The starting design is a helical minibinder of 78 residues, set against a bacterial Pleckstrin homology domain-containing protein from Companilactobacillus halodurans.

Target sequence: MISSIKTTSCFKFSLRKNVMTMFSYIQIIGQSTDAYKGYVDYSISKDKLSITLVRGMRKIKRIIIPISKITDINVGIFYGEDKISFIYDSKQFVFLNTGYGETQYFKDHFLRAVNAYQHTVSF

Starting binder: EDDDADSETFIALLREFLENADSASEEEIARRFRRLMRLLRKYGLESMVRTIEFYLENRIFNPRNAKSLFRAFLEMLQ

Folding the sequences together gives this model.
Amino acid sequence: MISSIKTTSCFKFSLRKNVMTMFSYIQIIGQSTDAYKGYVDYSISKDKLSITLVRGMRKIKRIIIPISKITDINVGIFYGEDKISFIYDSKQFVFLNTGYGETQYFKDHFLRAVNAYQHTVSF
Amino acid sequence: EDDDADSETFIALLREFLENADSASEEEIARRFRRLMRLLRKYGLESMVRTIEFYLENRIFNPRNAKSLFRAFLEMLQ
């Protein structure tokens, strides 16, 4: 819905000056030692996506993904909700909705960061 | 040791919330999230706090979405 309704845009990176850490479900598809399915913490800055794999209340692994190194971005629909995937380091990362609308925040902020990067790197 | 006791506290609370979710009013769901946030902050679970804050700020409350979020937290803790 592209309307004149002015809801708060407080989730823009430049407006908050802080990077929000969010909780979401992902799949990482690659060789068996690199595969993952589960919930993660993530944050998006203007030049990188940070993903932290968690188990219980512990952080077990952190993946720092430079926006400049992301390829094959696909935005689709899966069971009526957004599904966002991309390739980094020969692995496919897939953000999926598990029922609480988690992909909406990721899609909006991830694509904004990607679009900003592409704008600064004309060719 | 301490992580196990904390996890058991979270699991018990989330199970309680899930058992009664279908009959919960919007106001009760908001109170459950606020109670859960206090506990999450105590243990440094910032991403979960921010996710709940997003729900509260955008007033996206209903039993179905709340149940899904409670289940997601429960699955992560187990």

The binder sits mainly on its third and fourth helices. The third runs along the target's Met20 to Phe23 and reaches Asp41, Tyr100 and Tyr105. The fourth covers the target's Phe23, Tyr39, Gly99 and Tyr100, while several scattered binder side chains gather around its Met57.

Every structure and outcome here is computed, and none is measured in a laboratory. Each candidate carries a few swaps in the binder and is compared with the baseline, the best design so far.

## Candidate 1

Imagine changing arginine 50 to asparagine and methionine 76 to valine. Arg50 rests on the target's Met20, and Met76 on its Phe23, Tyr39, Val54 and Gly56. How would affinity compare?

Predicted affinity is far higher, and this becomes the baseline. Asn50 keeps Met20 and adds a hydrogen bond to the target's Thr21 backbone. Val76 retains both aromatic neighbours and a backbone hydrogen bond with Gly56. Shorter, less flexible side chains may fit more readily, though neither swap is tested alone.

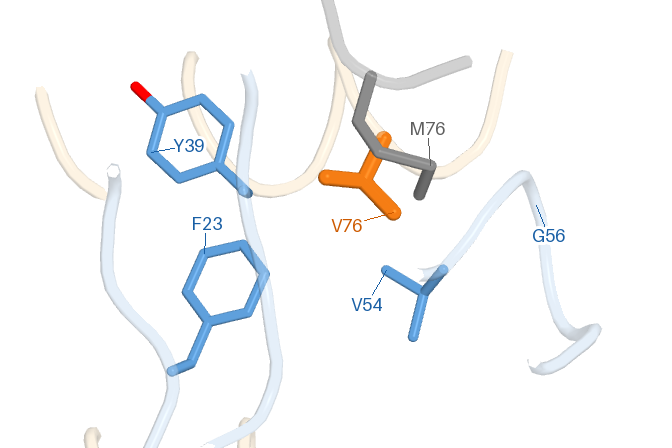
Methionine 76 to valine, with the old side chain gray, the new one orange, and target Phe23, Tyr39, Val54 and Gly56 blue. The close-ups each come from a single predicted structure, whose polar contacts are dashed; the text goes by what most predictions agree on, which may be fewer bonds.

## Candidate 2

What follows from phenylalanine 54 to tyrosine, asparagine 65 to arginine and serine 68 to alanine? Phe54 meets the target's Met22, Gln104 and Tyr105. Asn65 grazes its Gly99 and Tyr100, and Ser68 sits against both.

Modelled binding is enhanced, and all three swaps carry forward. Tyr54 keeps Met22 and Tyr105, and Ala68 keeps the serine's partners. Arg65 lies against Tyr100 and forms a salt bridge with the target's Glu81, a plausible source of the gain.

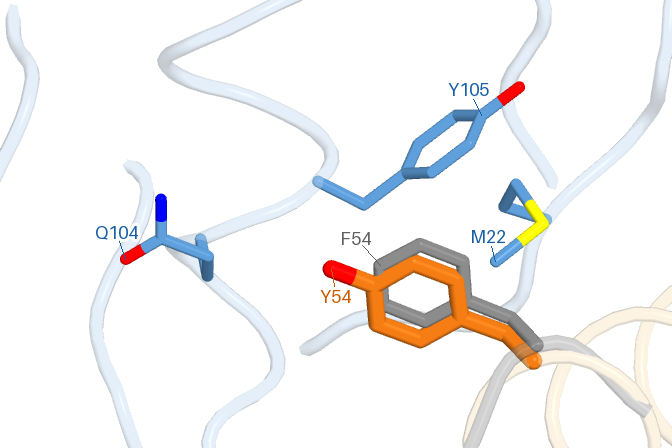
Phenylalanine 54 to tyrosine, beside target Met22, Gln104 and Tyr105.

## Candidate 3

Would tyrosine 43 to leucine, tyrosine 55 to phenylalanine and asparagine 62 to glutamate loosen the binder's grip? Only Tyr55 has steady partners, touching the target's Tyr100 and Gly101 and hydrogen bonding to the backbone of Tyr100 and Glu102.

No, the predicted grip stays about the same, and so does the baseline. Phe55 loses the hydrogen bonds but remains on Tyr100, suggesting that the ring matters more than its hydroxyl. Leu43 reaches the target's Met57 as binder Phe10 leaves it.

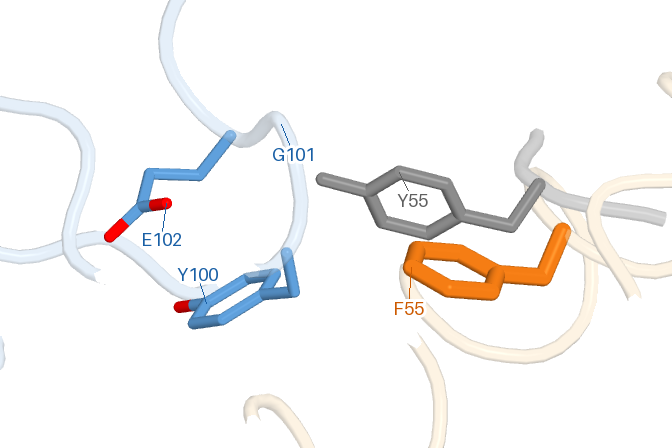
Tyrosine 55 to phenylalanine, near target Tyr100, Gly101 and Glu102.

## Candidate 4

Glu53 has no steady partner, Arg65 meets the target's Glu81 and Tyr100, and Ala68 its Gly99 and Tyr100. Is it true that glutamate 53 to aspartate, arginine 65 to glutamate and alanine 68 to glycine would cost binding?

True, the prediction is weaker, and the baseline stands. Glu65 cannot pair with the like-charged Glu81, Gly68 only grazes the target, and binder Tyr55 loses its hold on Tyr100. Both the reversed charge and the missing methyl group could contribute.

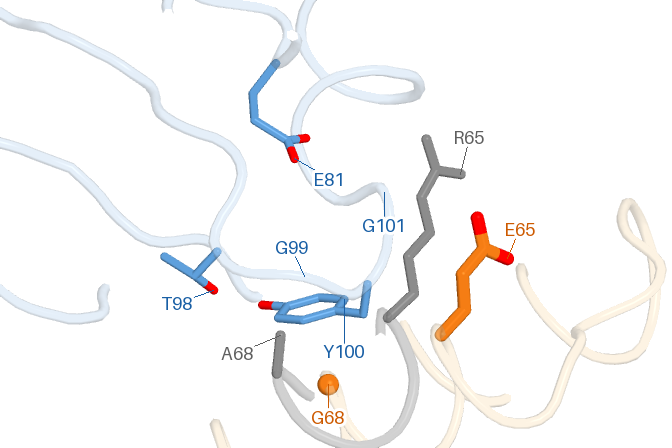
Arginine 65 to glutamate and alanine 68 to glycine, near target Glu81, Gly99 and Tyr100.

## Candidate 5

How would affinity compare after glutamate 1 to asparagine, serine 47 to threonine, methionine 48 to isoleucine and alanine 68 to leucine? Glu1 is free of the target. Ser47 nestles against its Thr21, Met22 and Phe23 and hydrogen bonds to Asp41. Met48 touches target Phe23, and Ala68 target Gly99 and Tyr100.

Predicted affinity is far lower, so the swaps are dropped. No reliable bound arrangement emerges. Branched side chains may crowd these close contacts, but no single swap can be blamed.

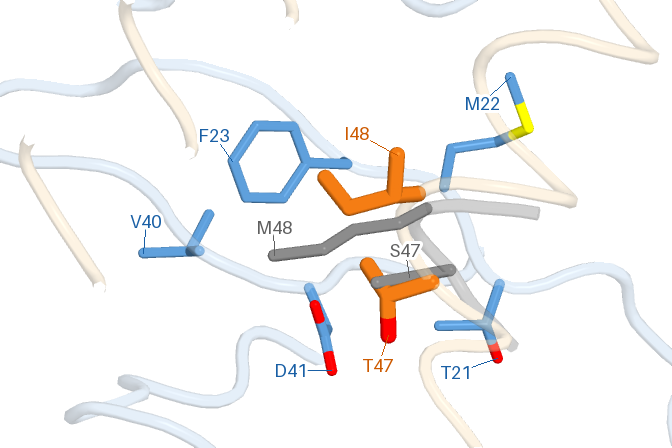
Serine 47 to threonine and methionine 48 to isoleucine, laid onto the earlier pose near target Thr21, Met22, Phe23 and Asp41.

## Candidate 6

What do glutamate 46 to aspartate, glutamate 53 to asparagine and alanine 72 to tyrosine do to binding? Glu46 brushes the target's Thr21, Glu53 has no steady partner, and Ala72 sits among target Phe23, Tyr39 and Tyr100.

Computed binding is greatly reduced, and the baseline stays. The binder shifts, Tyr72 keeps only Tyr39, and binder residues 55, 68 and 75 each lose a contact. The space between the three target rings probably cannot take another.

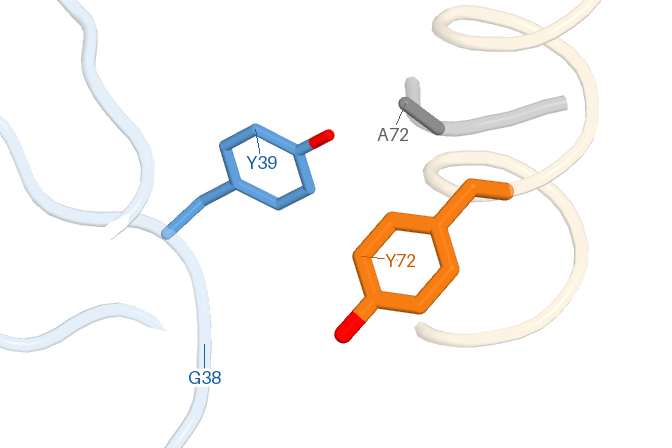
Alanine 72 to tyrosine near target Gly38 and Tyr39, with the old binder laid onto the new pose.

## Candidate 7

Would the binder lose grip with serine 47 to alanine and leucine 56 to isoleucine? Ser47 meets the target's Thr21 to Phe23 and bonds to its Asp41, while Leu56 has no steady partner.

Yes, the predicted grip loosens greatly, and neither swap is kept. With no trustworthy pose, the contacts offer no explanation. Alanine cannot make the hydrogen bond and isoleucine is less suited to a helix, but this pair cannot show whether either matters.

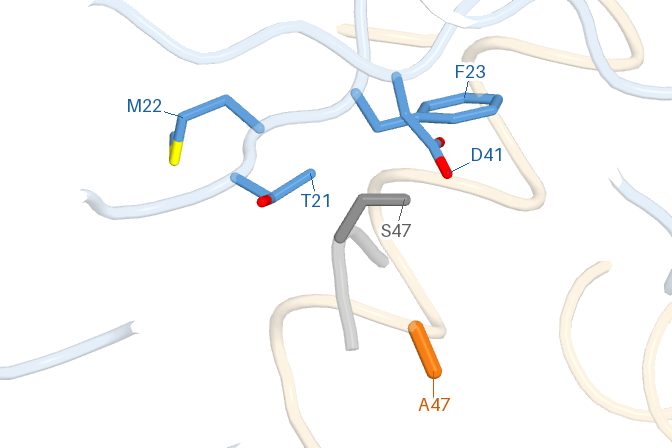
Serine 47 to alanine, laid onto the earlier pose near target Thr21, Met22, Phe23 and Asp41.

## Candidate 8

Is it true that glutamate 53 to aspartate and tyrosine 55 to phenylalanine would cost binding? Glu53 makes no steady contact, and Tyr55 lies along the target's Tyr100 to Glu102, bonding to the backbone.

False, predicted binding is retained, and the baseline is unchanged. Asp53 stays free and Phe55 rests on Tyr100. The hydroxyl again seems dispensable.

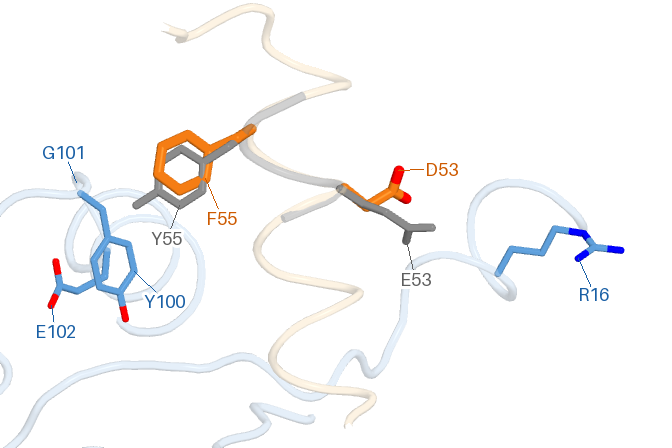
Tyrosine 55 to phenylalanine and glutamate 53 to aspartate, with target Arg16, Tyr100, Gly101 and Glu102.

## Candidate 9

Imagine glutamate 53 to aspartate and tyrosine 55 to phenylalanine again, plus tyrosine 54 to threonine and arginine 65 to leucine. Tyr54 touches the target's Met22 and Tyr105, and Arg65 its Glu81 and Tyr100. Where would affinity land?

Predicted affinity is lower, leaving the baseline in place. Thr54 keeps both partners and Phe55 spreads to target Tyr105, but Leu65 has no salt bridge, and binder Ala68 and Ala72 leave Tyr100. Since the first two swaps are neutral together, the added pair is the likely cause.

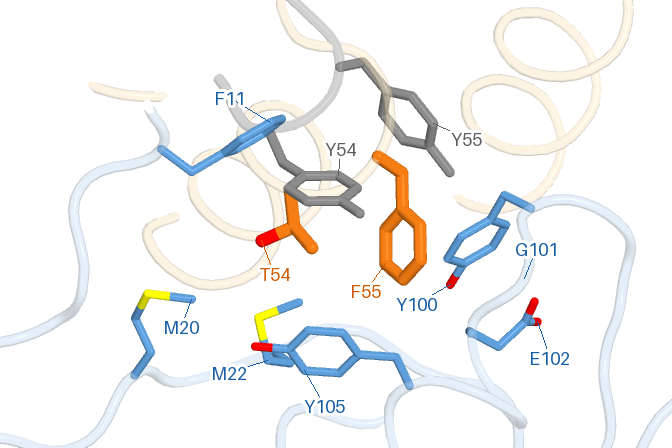
Tyrosine 55 to phenylalanine and tyrosine 54 to threonine near target Met22, Tyr100 and Tyr105, with the old binder laid onto the new pose.

## Candidate 10

What comes of aspartate 3 to leucine, lysine 42 to glutamate and asparagine 50 to phenylalanine? Asp3 skims the target's Met57, Lys42 is free, and Asn50 touches target Met20 and bonds to the Thr21 backbone.

Modelled binding falls steeply, and the candidate is set aside. Leu3 settles on Met57 and Phe50 on target Met20, Met22 and Tyr105, yet the hydrogen bond disappears and the binder shifts. Added hydrophobic contact apparently cannot replace a compact polar fit.

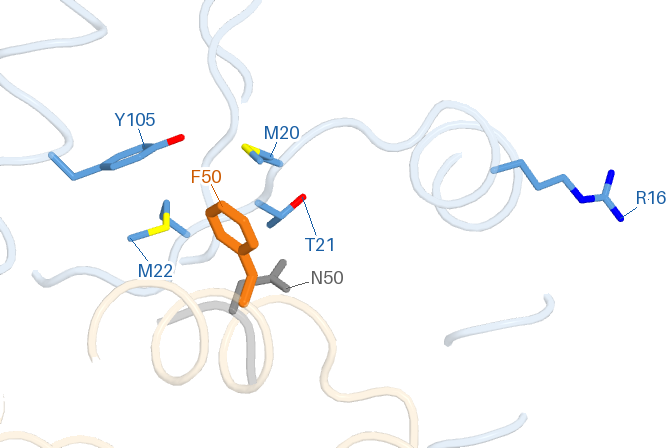
Asparagine 50 to phenylalanine, near target Met20, Thr21, Met22 and Tyr105.

## Candidate 11

Would arginine 41 to lysine, leucine 69 to phenylalanine and alanine 72 to lysine loosen the grip? Binder Arg41 has no steady partner, Leu69 leans on the target's Tyr100, and Ala72 on its Phe23, Tyr39 and Tyr100.

Yes, the predicted grip is far looser, and the baseline holds. The pose moves, Phe69 and Lys72 make only glancing contact, and binder Tyr55 loses Tyr100. As with tyrosine at 72, extra bulk probably keeps the fourth helix from seating.

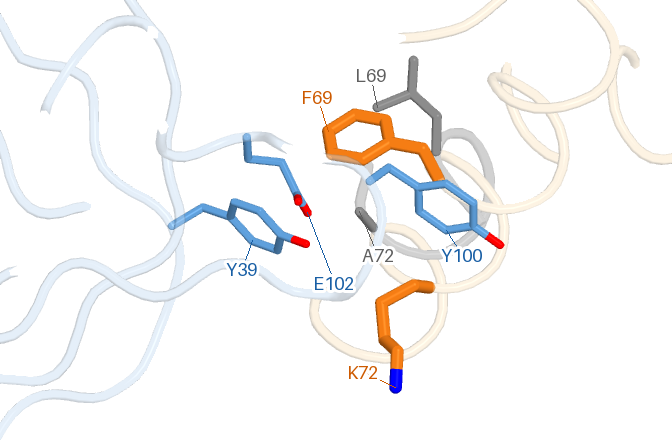
Alanine 72 to lysine and leucine 69 to phenylalanine near target Tyr39, Tyr100 and Glu102, with the old binder laid onto the new pose.

## Candidate 12

Is it true that serine 47 to alanine and phenylalanine 70 to tyrosine would cost binding? Ser47 meets the target's Thr21 to Phe23 and Asp41, and Phe70 has no steady partner.

True, much of the predicted binding is lost, and both swaps are dropped. No dependable pose appears, so contacts cannot explain it. Ala47 is shared with candidate 7, suggesting that this particular baseline may rely on the serine.

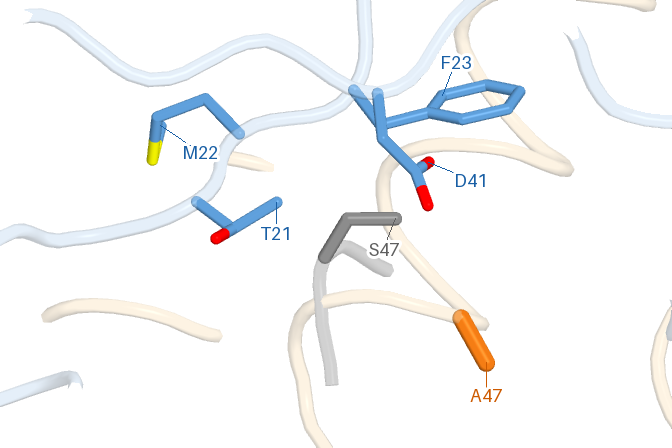
Serine 47 to alanine, overlaid on the earlier pose beside target Thr21, Met22, Phe23 and Asp41.

## Candidate 13

How would affinity compare with phenylalanine 10 to leucine, phenylalanine 70 to tyrosine and leucine 77 to valine? Phe10 rests on the target's Met57, Phe70 is clear of the target, and Leu77 grazes its Gly56 and Met57.

Predicted affinity is higher, making this the baseline. Leu10 leaves Met57 while Val77 settles against it, and binder Val76 gains target Val54. Binder Ala72 loses target Phe23, and Tyr70 makes no steady contact. The smaller side chains may let the end of the fourth helix sit closer.

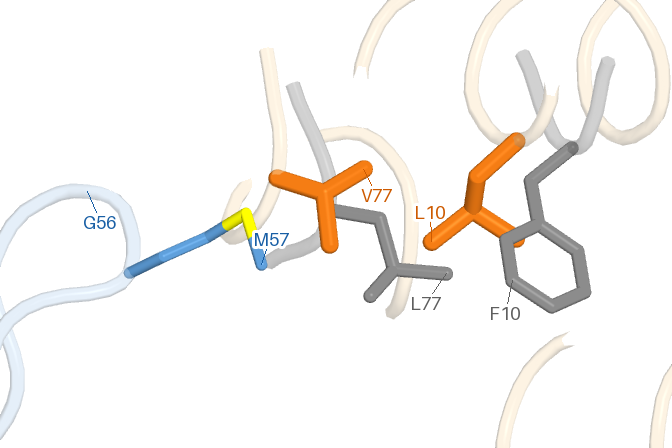
Leucine 77 to valine and phenylalanine 10 to leucine, near target Gly56 and Met57.

## Candidate 14

What follows from serine 47 to aspartate, arginine 65 to glutamine and glutamate 75 to glutamine? Ser47 bonds to the target's Asp41, Arg65 pairs with its Glu81, and Glu75 lies on its Tyr39.

Computed binding is reduced, and the baseline remains. Gln75 keeps Tyr39, but Asp47 brings a negative charge close to Asp41, and Gln65 loses the salt bridge. Both changes plausibly suit this acidic surface poorly.

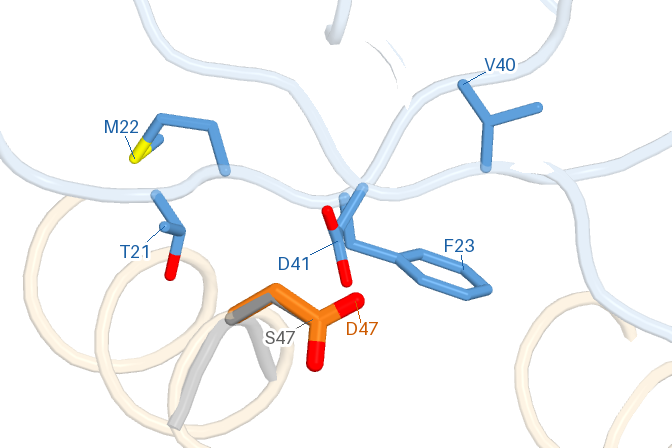
Serine 47 to aspartate, near target Thr21, Met22, Phe23 and Asp41.

## Candidate 15

Would grip suffer from serine 47 to glycine, leucine 56 to phenylalanine, alanine 68 to glutamate and leucine 69 to serine? Ser47 meets the target's Thr21 to Phe23 and Asp41, Leu56 has no steady partner, and Ala68 and Leu69 flank target Tyr100.

Yes, the predicted grip is far weaker, and nothing carries forward. The binder finds no convincing placement. Glycine may destabilise the third helix, and polar groups may spoil the packing around Tyr100, but the causes cannot be separated.

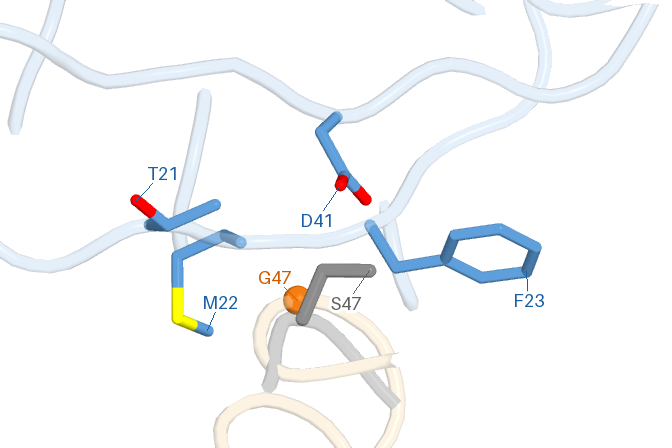
Serine 47 to glycine, beside target Thr21, Met22, Phe23 and Asp41.

## Candidate 16

Is it true that glutamate 46 to aspartate, arginine 59 to lysine and phenylalanine 73 to tryptophan would cost binding? Glu46 brushes the target's Thr21, Arg59 is free, and Phe73 meets target Phe23.

True, the predicted loss is large, and the baseline stands. Trp73 still meets Phe23, while binder Tyr55 loses a bond to target Gly101 and Val76 leaves target Val54. These small changes explain little, though tryptophan may be too bulky and aspartate may weaken the helix.

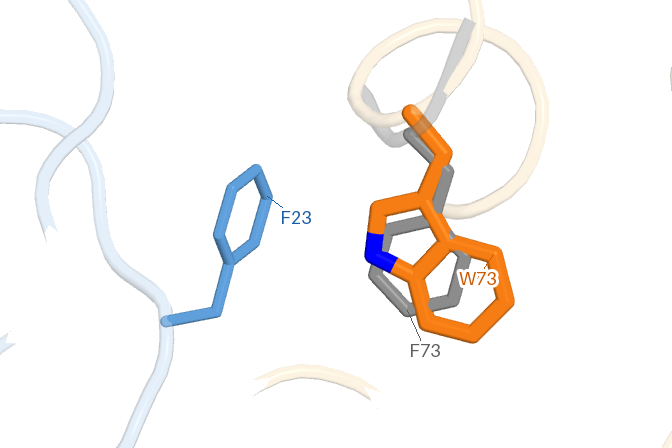
Phenylalanine 73 to tryptophan, against target Phe23.

## Candidate 17

Imagine serine 47 to alanine with arginine 65 to glycine. Ser47 bonds to the target's Asp41, and Arg65 meets its Glu81 and Tyr100. How would affinity compare?

Predicted affinity is lower, so the baseline stays. Ala47 keeps the serine's neighbours without the hydrogen bond. Gly65 loses Glu81 and hardly reaches Tyr100, echoing the other weaker candidates that give up this arginine.

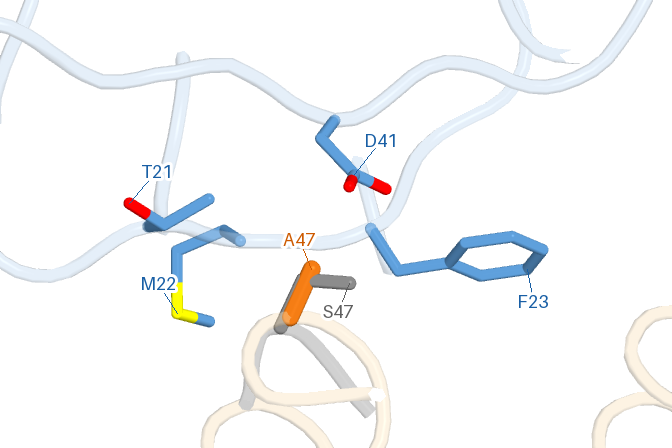
Serine 47 to alanine, near target Thr21, Met22, Phe23 and Asp41.

## Candidate 18

What do glutamate 16 to arginine and serine 47 to alanine do to binding? Glu16 has no steady partner, and Ser47 sits against the target's Thr21 to Phe23 and Asp41.

Modelled binding is essentially unaltered, and the baseline is kept. Arg16 stays free and Ala47 fills the same spot. This points to Gly65 as the trouble in candidate 17. The present baseline tolerates Ala47 far better than the earlier one seems to, for reasons the contacts do not reveal.

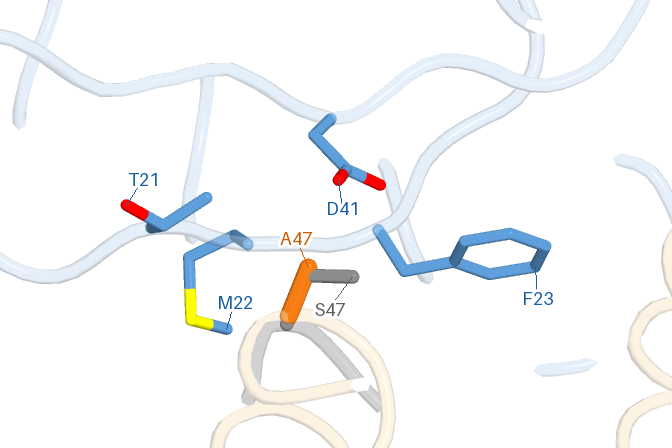
Serine 47 to alanine, with target Thr21, Met22, Phe23 and Asp41.

## Candidate 19

Would the binder lose grip with alanine 5 to arginine, tyrosine 43 to leucine, serine 47 to alanine and tyrosine 55 to phenylalanine? Ala5 and Tyr43 lack steady partners. Ser47 bonds to the target's Asp41, and Tyr55 to its backbone from Tyr100 to Glu102.

No, the predicted grip tightens, and all four swaps are kept. Ala47 holds its neighbours and Phe55 lies on Tyr100 and Gly101, both without hydrogen bonds. Arg5 and Leu43 stay off the target. The contacts do not account for the gain, which could come from steadier binder helices.

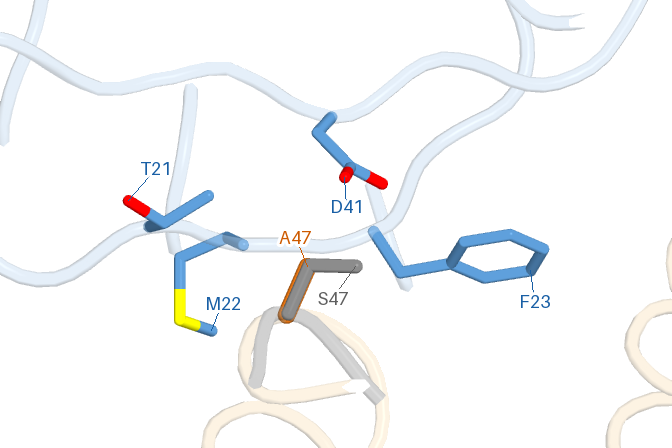
Serine 47 to alanine, alongside target Thr21, Met22, Phe23 and Asp41.

## What does this target want from a binder?

The best design is candidate 19, which combines the swaps of candidates 1, 2, 13 and 19. It has a confidently modelled interface and is predicted to bind far better than the start.

Final binder: EDDDRDSETLIALLREFLENADSASEEEIARRFRRLMRLLRKLGLEAMVNTIEYFLENRIFNPRRAKALYRAFLEVVQ

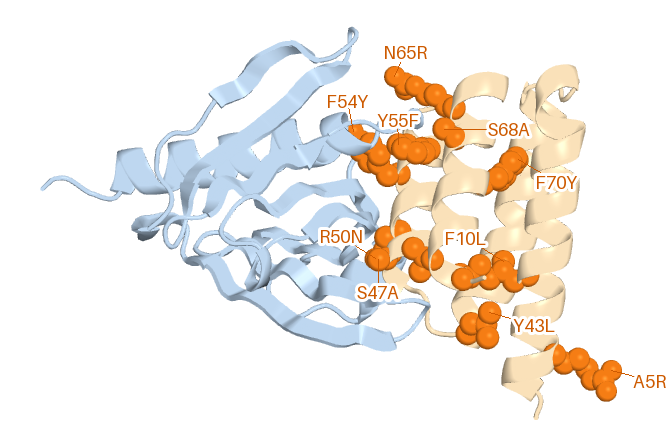
The final complex, with the target pale blue, the binder pale orange, and side chains that differ from the start as orange spheres.

The predictions favor two helices fitted closely around the target's Phe23, Tyr39 and Tyr100. On the binder's third helix, that means alanine or serine at 47, with alanine tolerated only in the later designs, and Met48 against target Phe23. Compact polar Asn50 and Thr51 bond to the backbone of target Thr21 and Phe23. Rings at binder 54 and 55 cover target Met22, Tyr105 and Tyr100, and the one at 55 needs no hydroxyl.

On the fourth helix, they favor alanines at 68 and 72, Leu69 against target Tyr100, Phe73 against target Phe23, and valines at 76 and 77, reaching target Tyr39 and Met57. Arginine is preferred at 65, since every candidate replacing it fares worse, although the final model shows it lying on Tyr100 without the Glu81 salt bridge.

They disfavor bulk at binder positions 50, 68, 69, 72 and 73, negative charge facing target Asp41 or Glu81, and glycine in the contact helices. Because swaps always come in groups, these preferences are inferences, firmest where they recur, as at 65 and 72.